The target is a glyoxalase/fosfomycin resistance/dioxygenase domain-containing protein from Alphaproteobacteria, and its binding site poses a mixed chemical problem. The site consists largely of β-strands, which present nonpolar side chains alongside polar backbone groups. A binder must cover this surface while compensating for any hydrogen bonds to water that it displaces.

Target sequence: MVRFRKTTPILLAEDVKACAEFWTALGLQVPVTVPEGDGIGFAIIAGDGVELMYQSFSSARAQRPEAVDRVDRSVVFLEVTSLDAVLAALPQTETVVPDHVTDYGAREIYVRDPAGNLIGFSQFGWQE

Starting binder, 63 residues: GVSPDELMEAHRILKEYLRDNPGVVKEGDILVVPVDRAELFIIFERDGNNFVLIDSIKREDLQ

In silico complex, binder last:
């Protein structure tokens, strides 16, 4: 039987620092970084049961050259306690799906992170 | 370089250390984190609330 201990997505980015700043604006922490030139090659994003990694394309290419060209943009879906708090803290970015109430009782918005990934924020149990 | 799993292990060790030793680590302190299963030492500098990797040393490279 296969047993899993932990899952942590690794998202590729041209500008890992910008990605880290996107999440710190939303209240997550960046406990670990790995420098690369004037920028960041690798960052751990953590907080509130969320854990993500961002890695620069050049760093990823150095470690897994044959795999990097097969990685596309991702979708990350996050349940939040207050969508209003997200909207108040959200950095300037592209809104892909505007703030709306779903037919399954959630209030949601989808935006892009600085790497072009789609990030969904969802407050379940919405009453209005 | 240091792989994602080595960084995750080092982060776990650092988080546990900070929890168990509040206030001991100061701005600019250098921390040496042994990642035993990789036979590796990862060297961090404390920078604000972050740890910045500044070096890694394989155990075999220590005499």
């Amino acid at each position: 039987m296969v047993r899993f201990r932990k899952t942590t997505p690794i998202l590729l980015a041209e500008d890992v620092k910008a990605c880290a700043e996107f999440w710190t604006a939303l209240g997550l922490q960046v406990p670990v970084t790995v420098p690369e030139g004037d920028g960041i090659g690798f960052a751990i994003i953590a907080g509130d049961g969320v854990e993500l990694m961002y890695q620069s394309f050049s760093s990823a290419r150095a470690q897994r050259p044959e795999a990097v060209d097969r990685v596309d943009r991702s979708v990350v879906f996050l349940e939040v306690t207050s969508l209003d708090a997200v909207l108040a803290a959200l950095p300037q970015t592209e809104t892909v799906v505007p703030d709306h109430v779903t037919d399954y009782g959630a209030r949601e918005i989808y935006v892009r992170d600085p790497a072009g990934n789609l990030i969904g924020f969802s407050q379940f149990g919405w009453q209005e | 370089g240091v792989s994602p799993d080595e960084l995750m292990e080092a982060h776990r060790i650092l988080k546990e250390y900070l929890r168990d030793n509040p206030g001991v680590v100061k701005e600019g302190d250098i921390l040496v984190v042994p990642v035993d299963r990789a036979e590796l030492f990862i060297i961090f500098e404390r920078d604000g609330n972050n740890f910045v990797l500044i070096d890694s040393i394989k155990r075999e490279d220590l005499q």

All complexes described here are modeled, and all binding outcomes are predicted from them rather than measured.

In the starting design, binder Pro4, Leu7, Met8 and His11 project from the first helix onto the target's sheet. The binder's second strand places Phe44 against target Val32, and its third strand pairs with the backbone of target Pro31 and Thr33. Each variant is compared with the baseline, the best design up to that point.

## Trial 1: L7F/L53I

L7F/L53I is predicted to render the binder far less potent than the starting baseline. Binder Leu7 originally rests on target Val34 and Phe42, while binder Leu53 contacts target Val34 and pairs with the Thr33 backbone. The variant cannot be placed reliably on the target. The larger ring at position 7 or the β-branch at position 53 may fit poorly, but their effects cannot be separated. Both leucines stay.

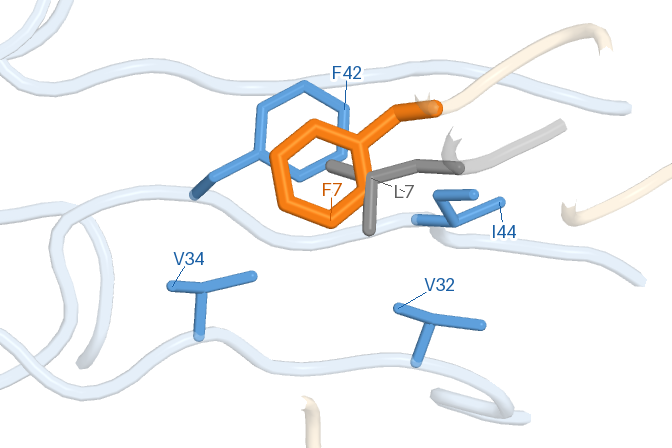
Binder change L7F near target Val32, Val34, Phe42 and Ile44, with the old side chain gray, the new one orange and target residues blue. The close-ups each come from a single predicted structure, whose polar contacts are dashed; the text goes by what most predictions agree on, which may be fewer bonds.

## Trial 2: M8Y/N50W

Applied to the baseline, M8Y/N50W is expected to disfavor binding strongly. Binder Met8 lies among target Thr8, Ile44, Glu51 and Met53, whereas binder Asn50 only grazes target Val30 and Pro31. Both replacements are bulky aromatics, so crowding is plausible, although no dependable complex is available to confirm it. The pair is discarded.

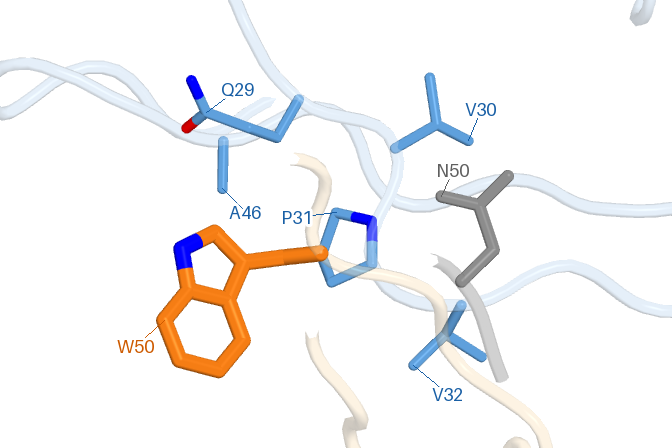
N50W, superposed on the baseline complex, beside target Gln29, Val30, Pro31, Val32 and Ala46.

## Trial 3: F44M

The computed effect of F44M on binding is a large decrease. The ring of binder Phe44 lies against target Val32, and with methionine the binding arrangement becomes uncertain. Since methionine is also nonpolar, the ring's shape or rigidity probably matters beyond its hydrophobicity. Phe44 is retained.

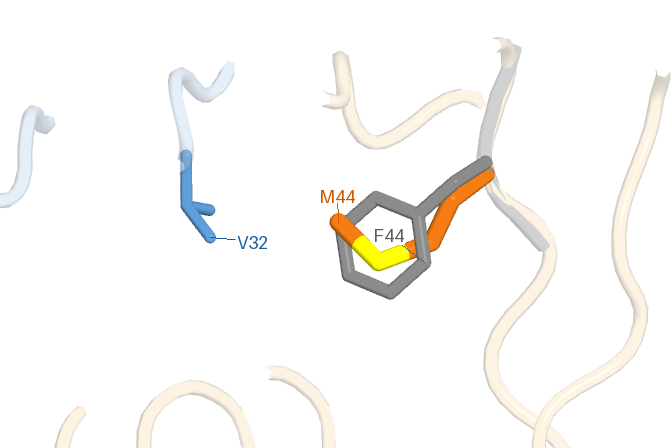
Binder change F44M next to target Val32.

## Trial 4: N50T/L53Y

N50T/L53Y is predicted to make the binder more potent than the baseline. Where Asn50 made only glancing contact, binder Thr50 hydrogen-bonds to the backbone of target Val30 and sits against Val32 and Thr33. Threonine suits such a strand edge because it carries both a hydroxyl and a methyl group close to the main chain. Binder Tyr53 preserves the leucine's backbone pairing with target Thr33 and its contact with Val34. The new contacts arise at position 50, but neither change is tested alone. Both enter the baseline.

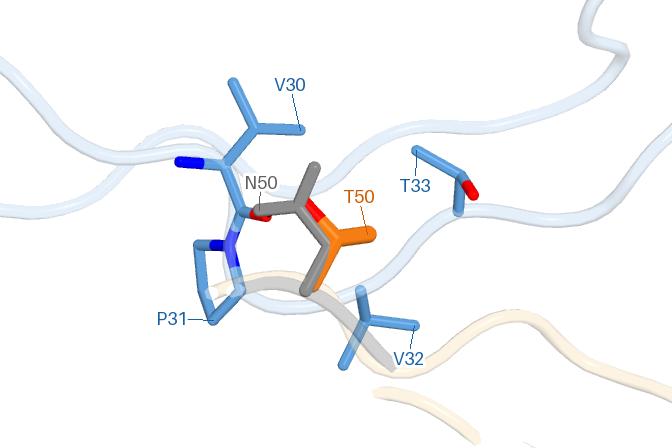
Binder change N50T alongside target Val30, Pro31, Val32 and Thr33.

## Trial 5: T50Y/Y53I

On the new baseline, T50Y/Y53I strongly disfavors modeled binding. No trustworthy placement emerges. A tyrosine hydroxyl lies much farther from the main chain than that of binder Thr50 and probably cannot reproduce the bond to target Val30. Isoleucine at binder position 53, beside target Val34, again appears in an unfavorable pair, though its own effect remains unknown. Neither change is kept.

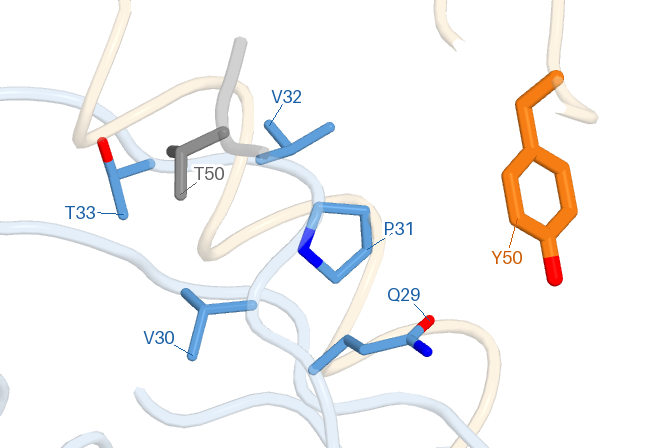
T50Y, overlaid on the baseline complex, with target Gln29 through Thr33.

## Trial 6: F44A

For F44A, the prediction is a large decrease in binding. Binder Ala44 does not maintain the phenylalanine's contact with target Val32, and binder Pro4 also loses contact with target Met53. Together with F44M, this suggests that the ring both covers Val32 and helps to position the helix. The baseline stands.

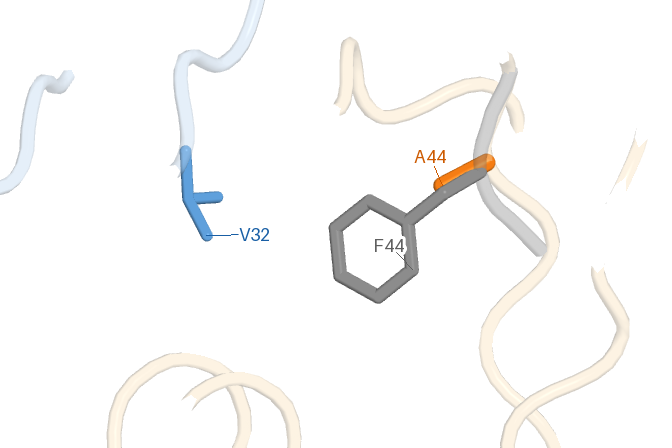
Binder change F44A opposite target Val32.

## Trial 7: F44I/Y53R

Relative to the baseline, F44I/Y53R is expected to leave the binder much less potent. The changes remove the aromatic rings that meet target Val32 and Val34, and the resulting complex is too uncertain to interpret. Loss of binder Phe44 could suffice, given the earlier single changes, so little can be inferred about Arg53. The variant is dropped.

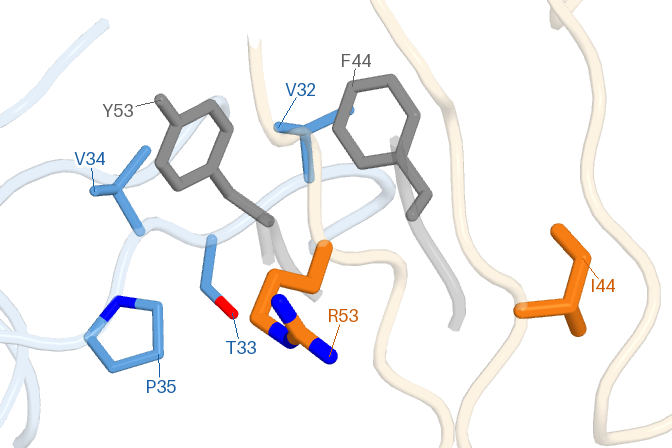
F44I/Y53R, superposed on the baseline complex, near target Val32, Thr33, Val34 and Pro35.

## Trial 8: D5A

Applied to the baseline, D5A is predicted to favor binding. Neither aspartate nor alanine at binder position 5 makes persistent contact with the target, so the contacts do not explain the result. Alanine has the higher helix propensity and may steady the helix that carries binder Pro4, Leu7 and Met8. D5A is carried forward.

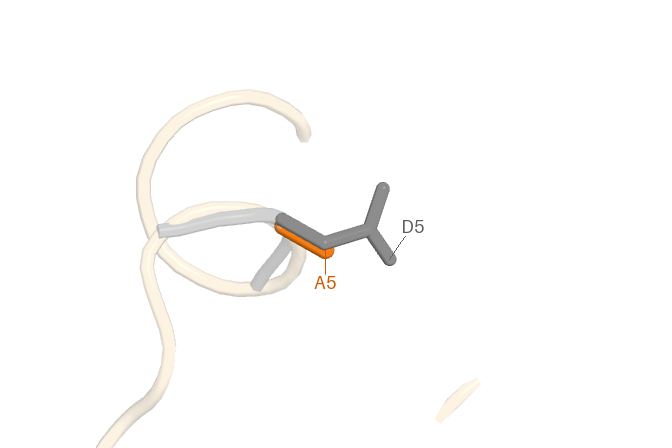
Binder change D5A, with no target residue near enough to be drawn.

## Trial 9: H11V

The modeled effect of H11V is a decrease in binding. Binder His11 spans target Pro31, Val32 and Ile44, whereas Val11 keeps Pro31 and Val32 but no longer reaches Ile44. Shorter reach is a likely cause, and valine's weak preference for helices may contribute. His11 remains.

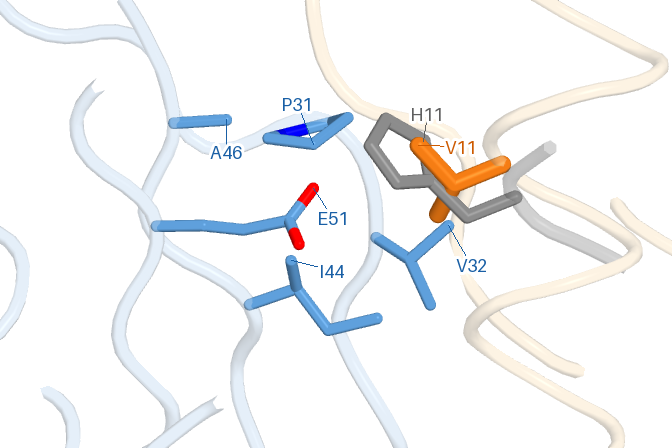
Binder change H11V among target Pro31, Val32, Ile44, Ala46 and Glu51.

## Trial 10: L7I/T50I

L7I/T50I is computed to render the binder far less potent than the baseline. The variant has no well-defined position on the target. Ile50 lacks the hydroxyl that binder Thr50 offers to target Val30, while Ile7 moves a branch closer to the helix backbone opposite target Val34 and Phe42. Either could be costly, and neither is adopted.

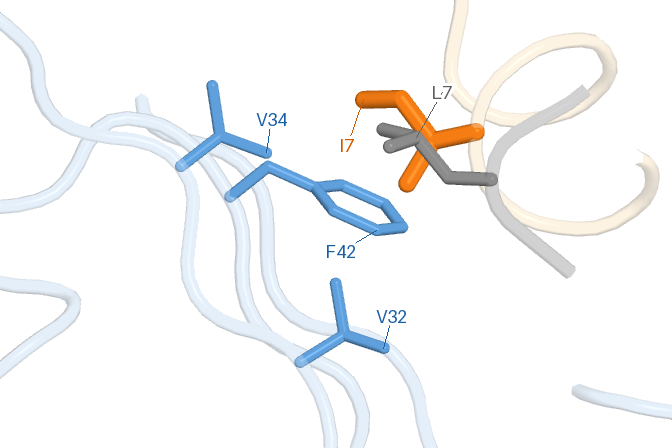
Binder change L7I facing target Val32, Val34 and Phe42.

## Trial 11: F51N

Introduced into the baseline, F51N is expected to disfavor binding sharply. Binder Phe51 forms main-chain hydrogen bonds with target Pro31 and Thr33, and the variant yields no reliable complex. Asparagine has the same backbone groups but a lower strand propensity, so phenylalanine may help hold the strand in shape for pairing. The baseline keeps Phe51.

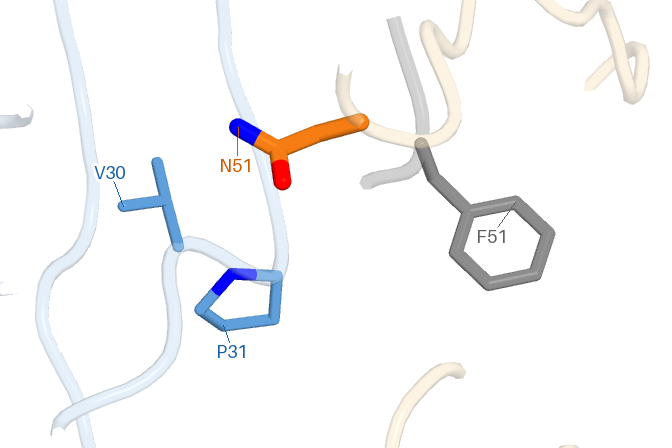
F51N, overlaid on the baseline complex, beside target Val30 and Pro31.

## Trial 12: T50K

For T50K, computed binding decreases. Binder Lys50 loses the threonine's hydrogen bond to target Val30 and its close packing, only brushing Val30, Pro31 and Thr33. Elsewhere, binder Val2 gains contact with target Val34, and binder Met8 loses a contact it makes in the baseline with target Lys6. This single change supports the inference that a short hydroxyl-bearing side chain suits position 50, and Thr50 stays.

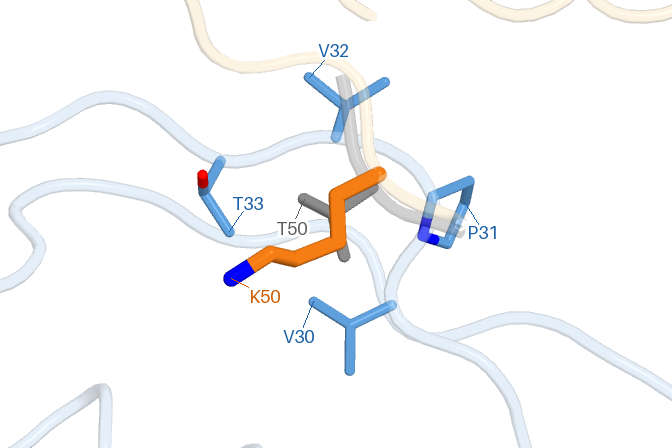
Binder change T50K near target Val30, Pro31, Val32 and Thr33.

## Trial 13: T50R/F51N

T50R/F51N is predicted to make the binder much less potent than the baseline. Both changes fall in the binder strand that runs along target Val30 to Thr33, and the new contacts cannot be assigned with confidence. F51N alone already gives a large predicted loss, which leaves the arginine's share unresolved. The pair is set aside.

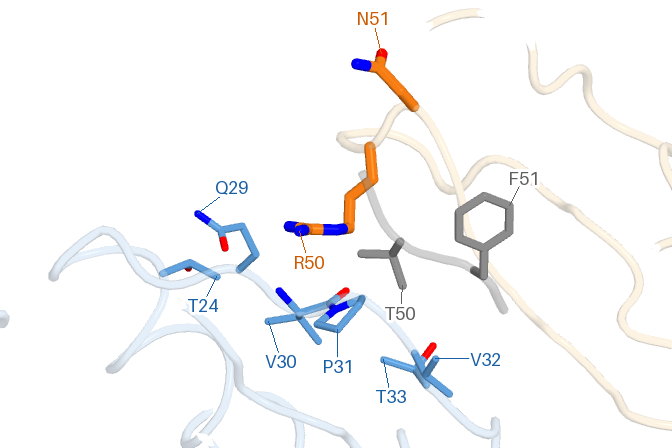
T50R/F51N, superposed on the baseline complex, with target Thr24 and Gln29 through Thr33.

## Trial 14: M8L/N49T

Applied to the baseline, M8L/N49T favors predicted binding. Binder Leu8 keeps the methionine's contacts with target Thr8, Ile44 and Met53 but no longer meets the charged Lys6 and Glu51. A compact, less flexible side chain may suit this largely nonpolar patch better. In a binder loop, Thr49 skims target Val30 and Pro31 just as Asn49 did. The gain belongs to the pair, and both changes join the baseline.

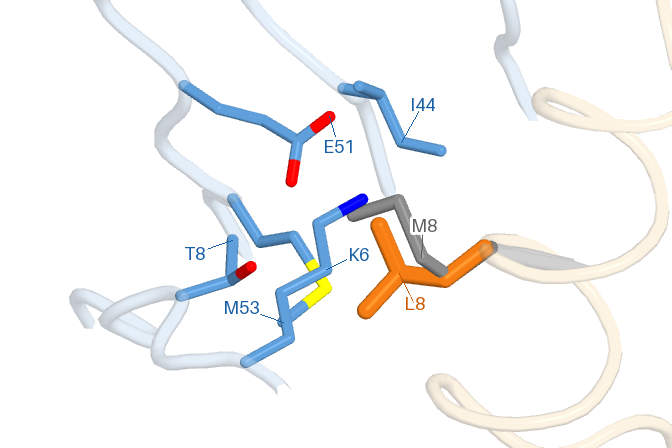
Binder change M8L among target Lys6, Thr8, Ile44, Glu51 and Met53.

## Trial 15: R37E/T50S

R37E/T50S produces essentially no change in computed binding. Binder Arg37 lies near the similarly charged target Arg5, and Glu37 removes that apposition without forming a lasting contact. Binder Ser50 keeps the hydrogen bond to target Val30 but gives up the packing against Val32 and Thr33. The changes may each be minor, or they may offset one another. The baseline is unchanged.

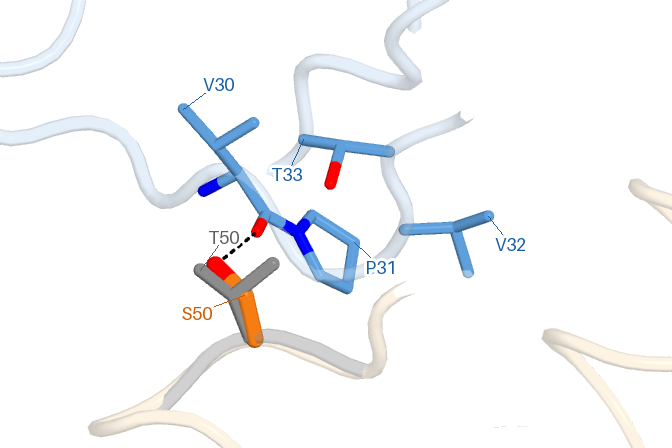
Binder change T50S beside target Val30, Pro31, Val32 and Thr33.

## Trial 16: L7Y/L8F

Compared with the baseline, L7Y/L8F is expected to render the binder far less potent. Binder Tyr7 still contacts target Val34 and Phe42. Binder Phe8 retains target Thr8 and Met53 but loses Ile44 and extends to Lys6 and Glu51. The rings may be too bulky for the helix to seat well, which would agree with trials 1 and 2, although none of these trials isolates a single change. The leucines are retained.

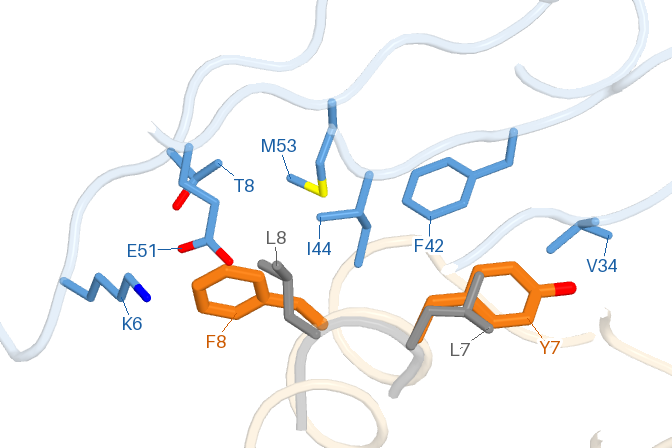
Binder changes L7Y/L8F against target Lys6, Thr8, Val34, Phe42, Ile44, Glu51 and Met53.

## Trial 17: F51N

Applied to the baseline that now includes M8L/N49T, F51N again strongly disfavors predicted binding. This time the complex can be interpreted. Binder Asn51 hydrogen-bonds to target Thr33 and touches Pro35, in place of the main-chain pairing with Pro31 and Thr33. Binder Leu7 exchanges target Val34 for Val32 and Ala43, and binder Val2 picks up Val34. Binder Leu8 and His11 lose target Thr8 and Val32, respectively. These scattered differences suggest that the whole binder shifts when the strand pairing is disturbed. The change is not kept.

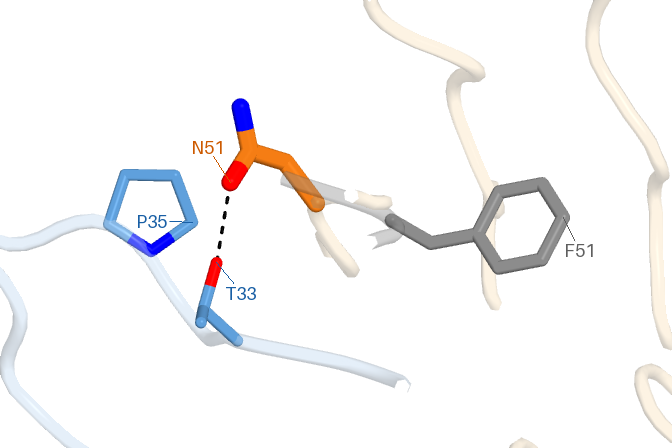
F51N near target Thr33 and Pro35, with the baseline binder superposed on the variant's complex.

## Final design and site preferences

The best design is that of trial 14, which carries D5A/M8L/N49T/N50T/L53Y. It is predicted to bind far better than the starting design, and its interface is modeled with confidence.

Final sequence: GVSPAELLEAHRILKEYLRDNPGVVKEGDILVVPVDRAELFIIFERDGTTFVYIDSIKREDLQ

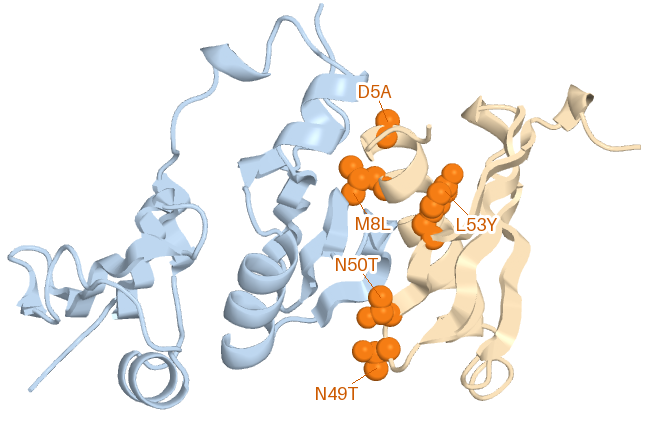
The whole final complex, with the target pale blue, the binder pale orange and side chains that differ from the start as orange spheres.

The predictions favor a binder that pairs a strand with the target's Val30 to Pro35 segment and lays a helix across the adjacent nonpolar surface. On the binder strand, position 50 is best served by a small hydroxyl-bearing residue that bonds to the target Val30 backbone: threonine, or possibly serine. Phe51 and Tyr53 supply the main-chain pairing, Val52 covers target Pro35, and on the neighboring strand Phe44 provides an aromatic ring for target Val32.

On the binder helix, the favored set is Pro4 against target Ile10, Phe42 and Met53, leucines at positions 7 and 8, and His11 with enough reach to meet target Ile44. Alanine is preferred to aspartate at position 5, despite making no stable contact.

The predictions argue directly against methionine or alanine at binder position 44, asparagine at 51, lysine at 50 and valine at 11. With less certainty, because the evidence comes from paired changes, they also discourage aromatics at 7, 8 and 50 and isoleucine at 7, 50 and 53.